Substitutions in a minibinder against Variovorax lysozyme

The starting design was a helical minibinder of 74 residues, modelled with its second helix lying against a lysozyme from Variovorax.

Target sequence: MHLADVIAKILNPGLAMLPMAMDTPRARLMLLTIGRQESKFKDRAQVLTGGGKGPARGFWQFEQGGAVKGVMNHPATCEHARRVCDERGVPWDRAAIWAALEQDDLLACAFARLNLWWAPGALPEIGDSAAAWKLYADVTWRPGKPHPETWQGYYNEARAALGV

Starting binder sequence: MMTEKEKLLKFVEESIKVLEKFPSKAQEYKNIFKEQLPKVENPKVKELLKKAASEEVSLEKQIEYLKEIKEILQ

The predicted pose of the binder on its target:
């Protein structure tokens, strides 16, 4: 999926379900870069070696006992997450939310934004791709196989798509 | 459909709640306030928001400026 389509069809309507403070250029840059890193905005379920389906769901690759649980329970995110689930017609149930994240890109975008929101401090400055990587890899998503070699390219592509 | 004044009031009210509950968000809100400044037409509101966005502002003063904005917009 081209990043222009991700912005128009996913970020714009997805972030509109959240408070205005959560929709910033820094946040959009993180969301586009992470989505490219996690799924390339291609597969909405984790693809295993051999073609099987793994435990991650949606373009931001949420696991049920990981970021889904975290966003649902964190005091800074739980009320926002619940309101978004109500708006999308998804029961406030971890398994139901996790399953819905596979097909509902707006819900997935909102949960991805909230997974960044709970982290302490400010989002990295635009251009500081190393700080952006640390927030993604060491604090929020913490991928088991991080693949840092692809990050700078995706980060640059996301900057170009946002015009920042 | 909310007016620009109503959107700004909602934004300010939500910002106060977050900052009172999560002091660690103070720096992120300075960045957020800077992004909002060009969109603000009321000169008094814009002046207060600029103070709330200042790198030198304390959390207490940041919240005080937001409460002053809220009173203007109500």

From that helix, the binder's Lys25 hydrogen-bonded to the backbone of target Trp117 and Ala119, and its Glu28 formed a salt bridge with target Arg113. Both joined binder Tyr29 in resting against Trp117. Binder Phe11, Tyr29 and Ile32 gathered around target Ala21, and binder Phe22 lay against target Pro75 and Ala76.

All structures and outcomes here are model predictions, and none was tested by experiment. Each step made a substitution in the baseline, meaning the best design up to that point.

Step 1. Per the model, binding after Glu28Trp fell far below the baseline. The glutamate had paired with target Arg113 and lain against Trp117 and Ala122, whereas the tryptophan variant could not be placed reliably. Lost charge or added bulk could have been responsible.

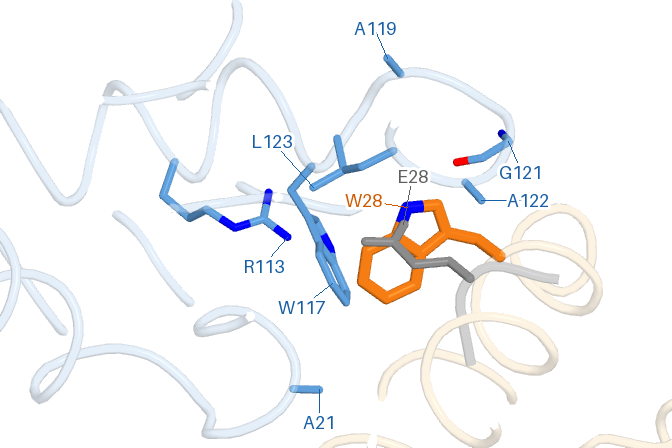
Close-up of Glu28Trp with target Arg113, Trp117 and Ala122, showing the old side chain in gray, the new one in orange and target residues in blue. Only one of the repeated predictions is pictured each time, with dashes for its possible hydrogen bonds; the text follows the consensus of the predictions, so the two can differ.

Step 2. Glu28Gln was predicted to make the binder much less sticky toward the target, and again no dependable arrangement emerged. Glutamine is nearly the size of glutamate but neutral. Since both replacements removed the carboxylate, the negative charge near target Arg113 probably mattered more than size alone.

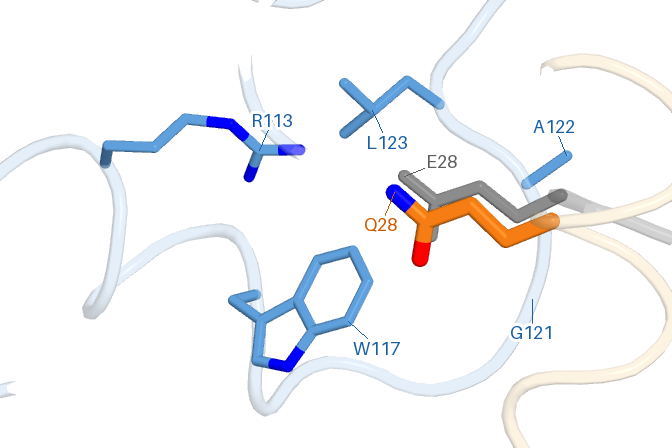
Close-up of Glu28Gln with target Arg113, Trp117, Ala122 and Leu123.

Step 3. Computed against the baseline, Lys25Tyr came out negative for binding. The tyrosine kept the contact and backbone hydrogen bond with target Trp117 and reached Ala76, but gave up the bond to Ala119. Binder Glu28 also lost its contacts with Arg113 and Trp117, bonding instead to the target backbone at Leu123. The ring apparently could not stand in for lysine's amine.

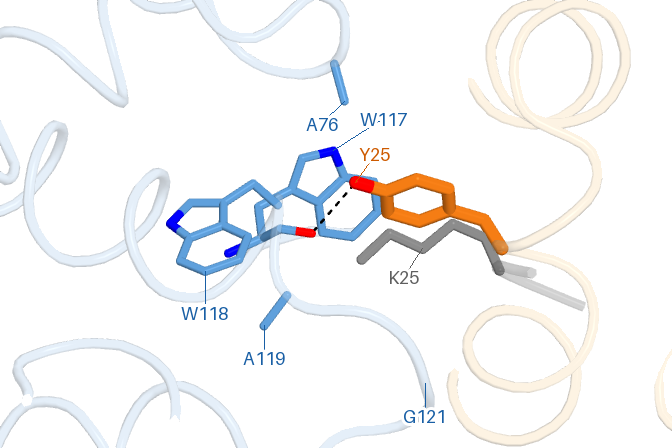
Close-up of Lys25Tyr with target Ala76, Trp117 and Ala119.

Step 4. Modelled binding moved upward after Gln36Tyr, which became the new baseline. The glutamine had only grazed target Met20, while the tyrosine settled against it, a plausible gain because aromatic rings pair well with methionine. Meanwhile, binder Glu28 traded its contact with target Trp117 for a backbone hydrogen bond at Leu123.

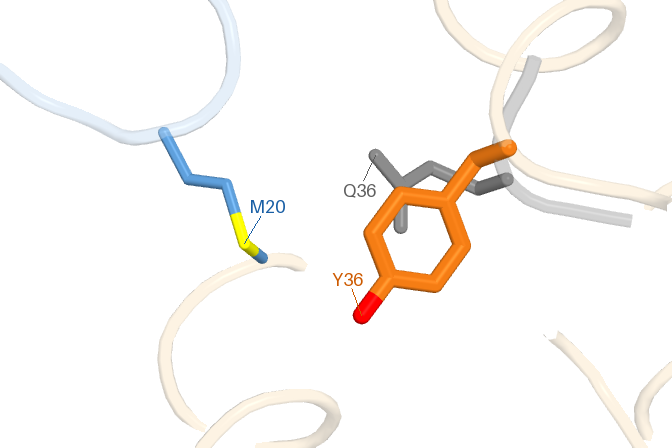
Close-up of Gln36Tyr with target Met20.

Step 5. Phe11Tyr rendered the binder far less sticky in the prediction. Both rings lay against target Met20 and Ala21. Elsewhere, binder Lys10 gained contact with Met20, Glu14 with Pro19, and Lys25 a bond to the Ala119 backbone, while Glu35 lost Pro25. These shifts did not explain so large a drop, though the added hydroxyl may have been costly in nonpolar surroundings.

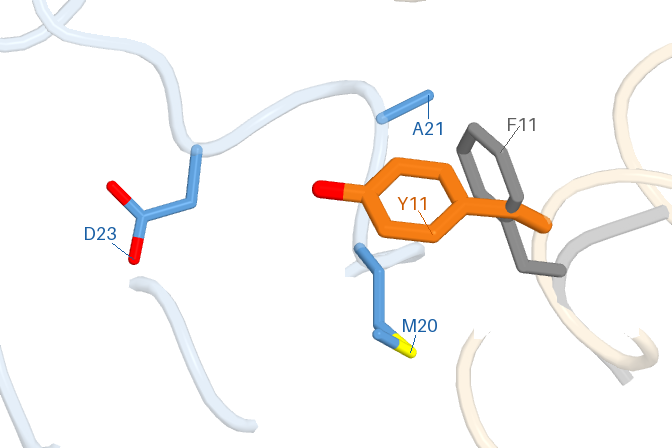
Close-up of Phe11Tyr with target Met20, Ala21 and Asp23.

Step 6. The computed outcome of Gln27Ile was negative relative to the baseline. In this comparison, either side chain merely brushed target Ala122, so the more hydrophobic one bought no extra packing. Neighbouring Glu28 regained target Trp117 but lost its hydrogen bond to Leu123, which may have contributed.

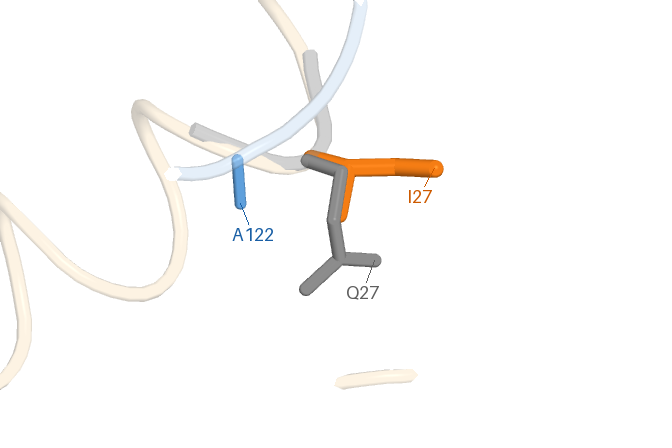
Close-up of Gln27Ile with target Ala122.

Step 7. Per the model, binding rose after Ser15Gly, and the substitution was carried forward alongside Tyr36. Neither serine nor glycine at this position in the first helix held a contact with the target, so the contacts offered no explanation. Glycine usually destabilizes helices, although removing a side chain could have let the binder's helices settle differently.

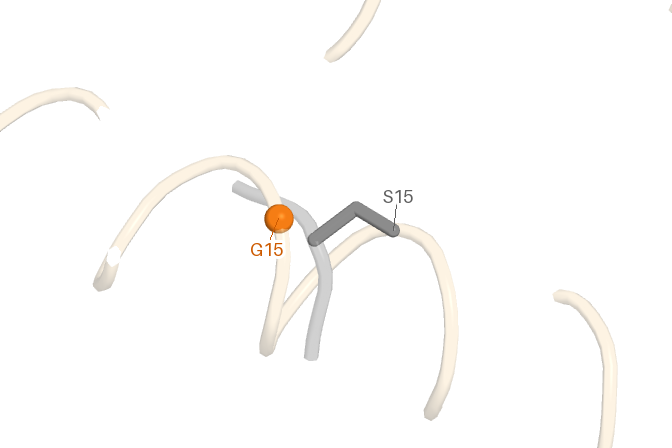
Close-up of Ser15Gly, with no target residue near enough to be drawn.

Step 8. Lys25Arg was predicted to leave the binder far less sticky than the baseline. The lysine had bonded to the target backbone at Trp117 and Ala119, but with arginine the model found no convincing placement. Positive charge alone was evidently insufficient, perhaps because the broad, flat guanidinium group could not fit where a compact amine did.

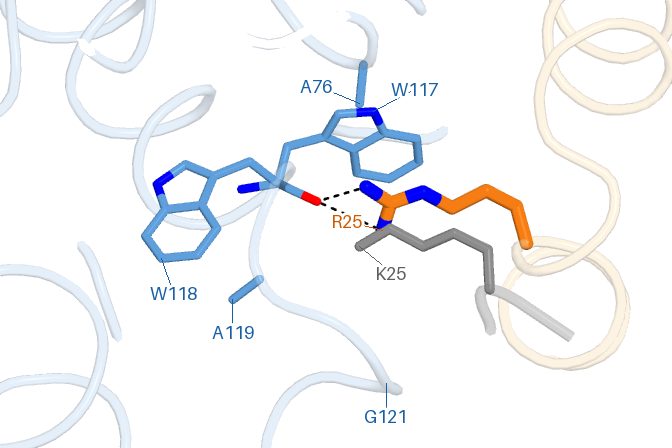
Close-up of Lys25Arg with target Trp117, Trp118, Ala119 and Gly121.

Step 9. Computed against the baseline, Val40Ile was flat for binding and was not kept. Neither residue in this binder loop engaged the target consistently. Binder Phe11 lost its contact with target Met20, without an evident cost.

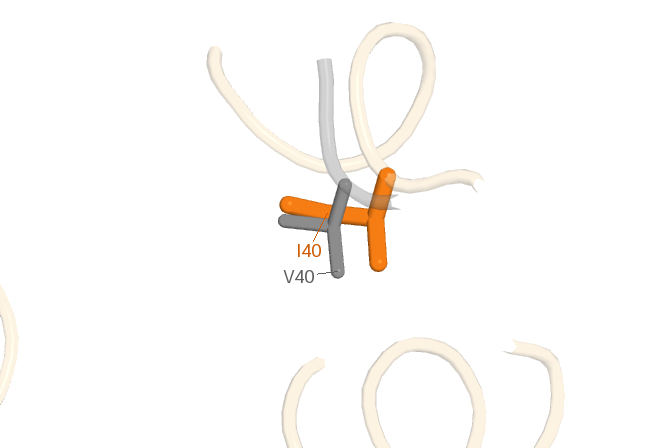
Close-up of Val40Ile, with no target residue within drawing range.

Step 10. Modelled binding moved downward after Lys25Gln. Glutamine still lay against target Trp117 and bonded to its backbone but, like tyrosine, missed Ala119. Taken together, the replacements here suggested that the site favored a slender chain ending in a small charged group able to reach both backbone carbonyls.

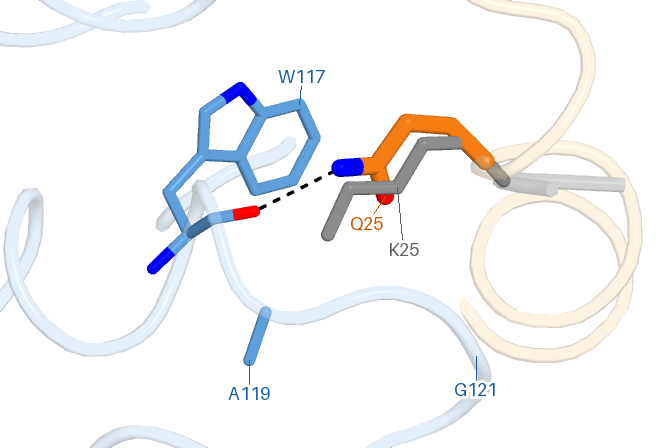
Close-up of Lys25Gln with target Trp117, Ala119 and Gly121.

Step 11. Lys21Phe made the binder less sticky in the prediction. The lysine had been in marginal contact with target Pro75, and the phenylalanine found no lasting partner. So small a contact change explained little, though an exposed hydrophobic ring is generally a poor exchange for a well-solvated lysine.

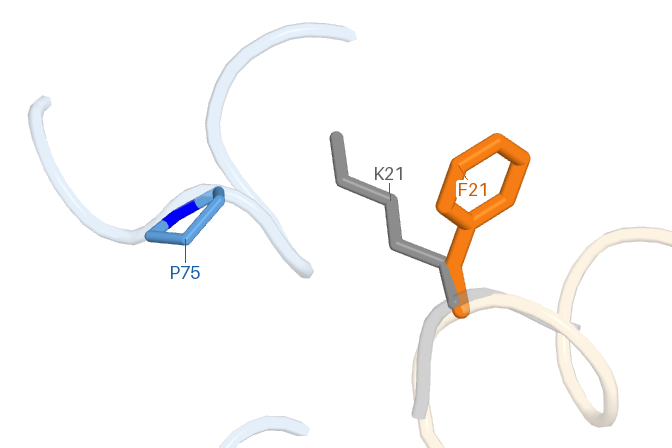
Close-up of Lys21Phe with target Pro75.

Step 12. The computed outcome of Glu35Asp was level with the baseline, so the glutamate stayed. It had rested against target Pro25, whereas the shorter aspartate only skimmed Thr24, Pro25 and Arg26. Neither acid formed a salt bridge, suggesting that the charge was doing little at this spot.

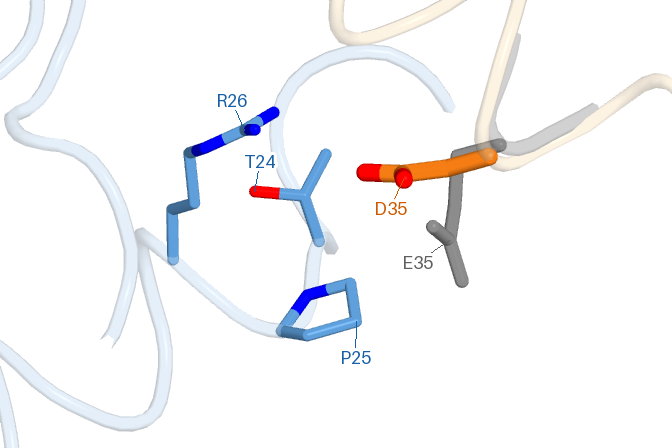
Close-up of Glu35Asp with target Thr24, Pro25 and Arg26.

Step 13. Per the model, binding after Tyr36Gln moved neither up nor down, and the tyrosine was retained. This reversal of step 4 reduced the packing against target Met20 to a glancing contact. With Gly15 present, the tyrosine's earlier advantage was not reproduced, so it may have been small or dependent on the rest of the sequence.

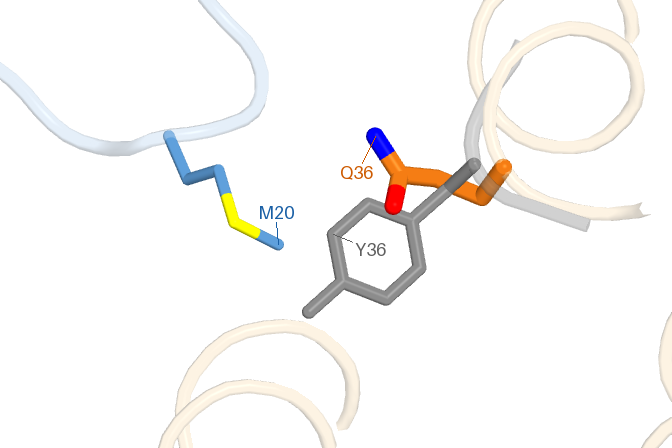
Close-up of Tyr36Gln with target Met20.

Step 14. Met1Asn was predicted to make the binder no more or less sticky, and the baseline stood. The binder's first residue had no persistent contact with the target in either form, consistent with a chain end that tolerated this change in polarity.

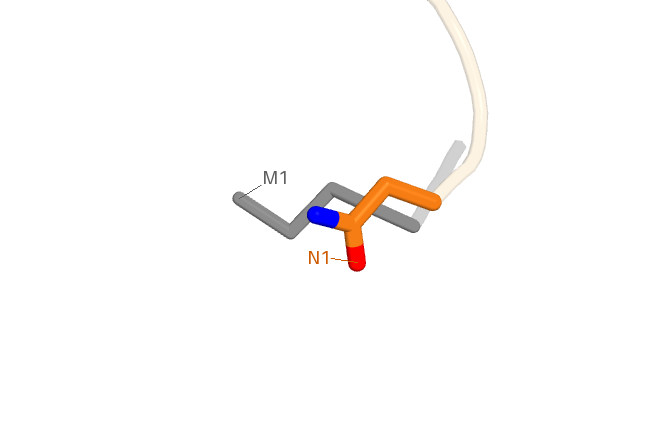
Close-up of Met1Asn, with no target residue close enough to appear.

Step 15. Computed against the baseline, Glu35Val came out positive for binding and was adopted. The glutamate had rested on target Pro25, and valine fitted against both Thr24 and Pro25. Next to it, binder Tyr36 gained hydrogen bonds to the target backbone at Met20 and Asp23. Since shortening to aspartate had not helped, valine's nonpolar, branched shape was the likelier cause, perhaps partly by seating the tyrosine better.

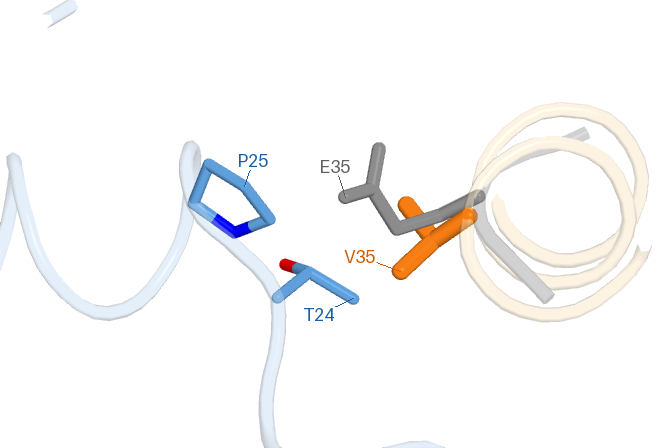
Close-up of Glu35Val with target Thr24 and Pro25.

Step 16. Modelled binding held level after Lys50Glu, which was not kept. This position in the third helix stayed clear of the target with either charge. A hydrogen bond between binder Glu14 and target His80 disappeared with no apparent penalty.

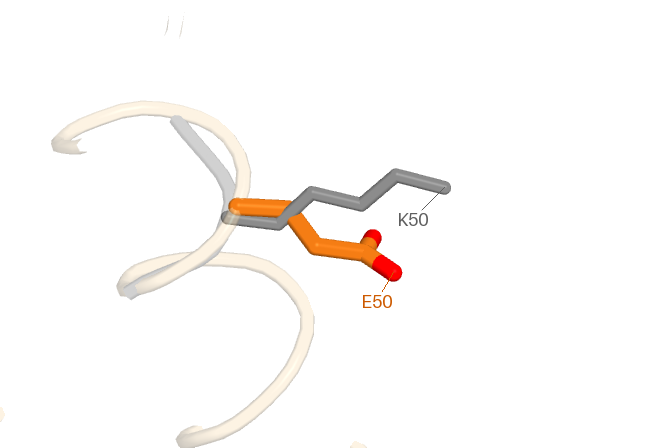
Close-up of Lys50Glu, with no target residue near enough to be shown.

The best design overall was Ser15Gly/Glu35Val/Gln36Tyr. Its predicted binding was far better than that of the starting design, and the model was confident in its interface.

Final binder sequence: MMTEKEKLLKFVEEGIKVLEKFPSKAQEYKNIFKVYLPKVENPKVKELLKKAASEEVSLEKQIEYLKEIKEILQ

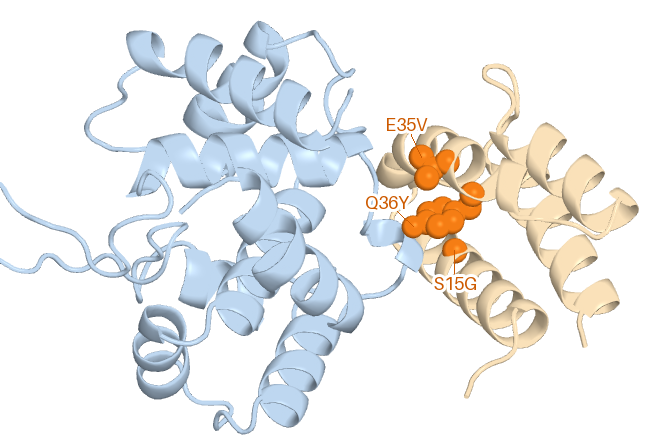
The whole final complex, with the target in pale blue, the binder in pale orange and the side chains that differ from the start as orange spheres.

For this target, the predictions favored a nonpolar core with precisely chosen polar groups beside it. Binder Phe11, Val18, Tyr29 and Ile32 covered the patch formed by target Met20, Ala21 and Trp117, with Phe22 against Pro75 and Ala76. Of these, only Phe11 was varied, and it was strongly preferred over tyrosine. Binder Glu14 and Lys17 added polar contacts with target His80 and Glu79, though neither was substituted.

Position 25 favored lysine, bonded to the target backbone at Trp117 and Ala119. Position 28 favored glutamate, although in the final model it bonded to the Leu123 backbone and the Arg113 salt bridge was no longer evident, leaving its exact role uncertain. Position 35 favored a small hydrophobic side chain against target Thr24 and Pro25, and position 36, less firmly, a tyrosine against Met20. Glycine was favored at position 15 for reasons the contacts did not reveal.

The predictions argued against replacing Lys25, Glu28 or Phe11, even with close chemical relatives, and against placing hydrophobic side chains at positions 21 and 27, where those tried gained no packing against the target.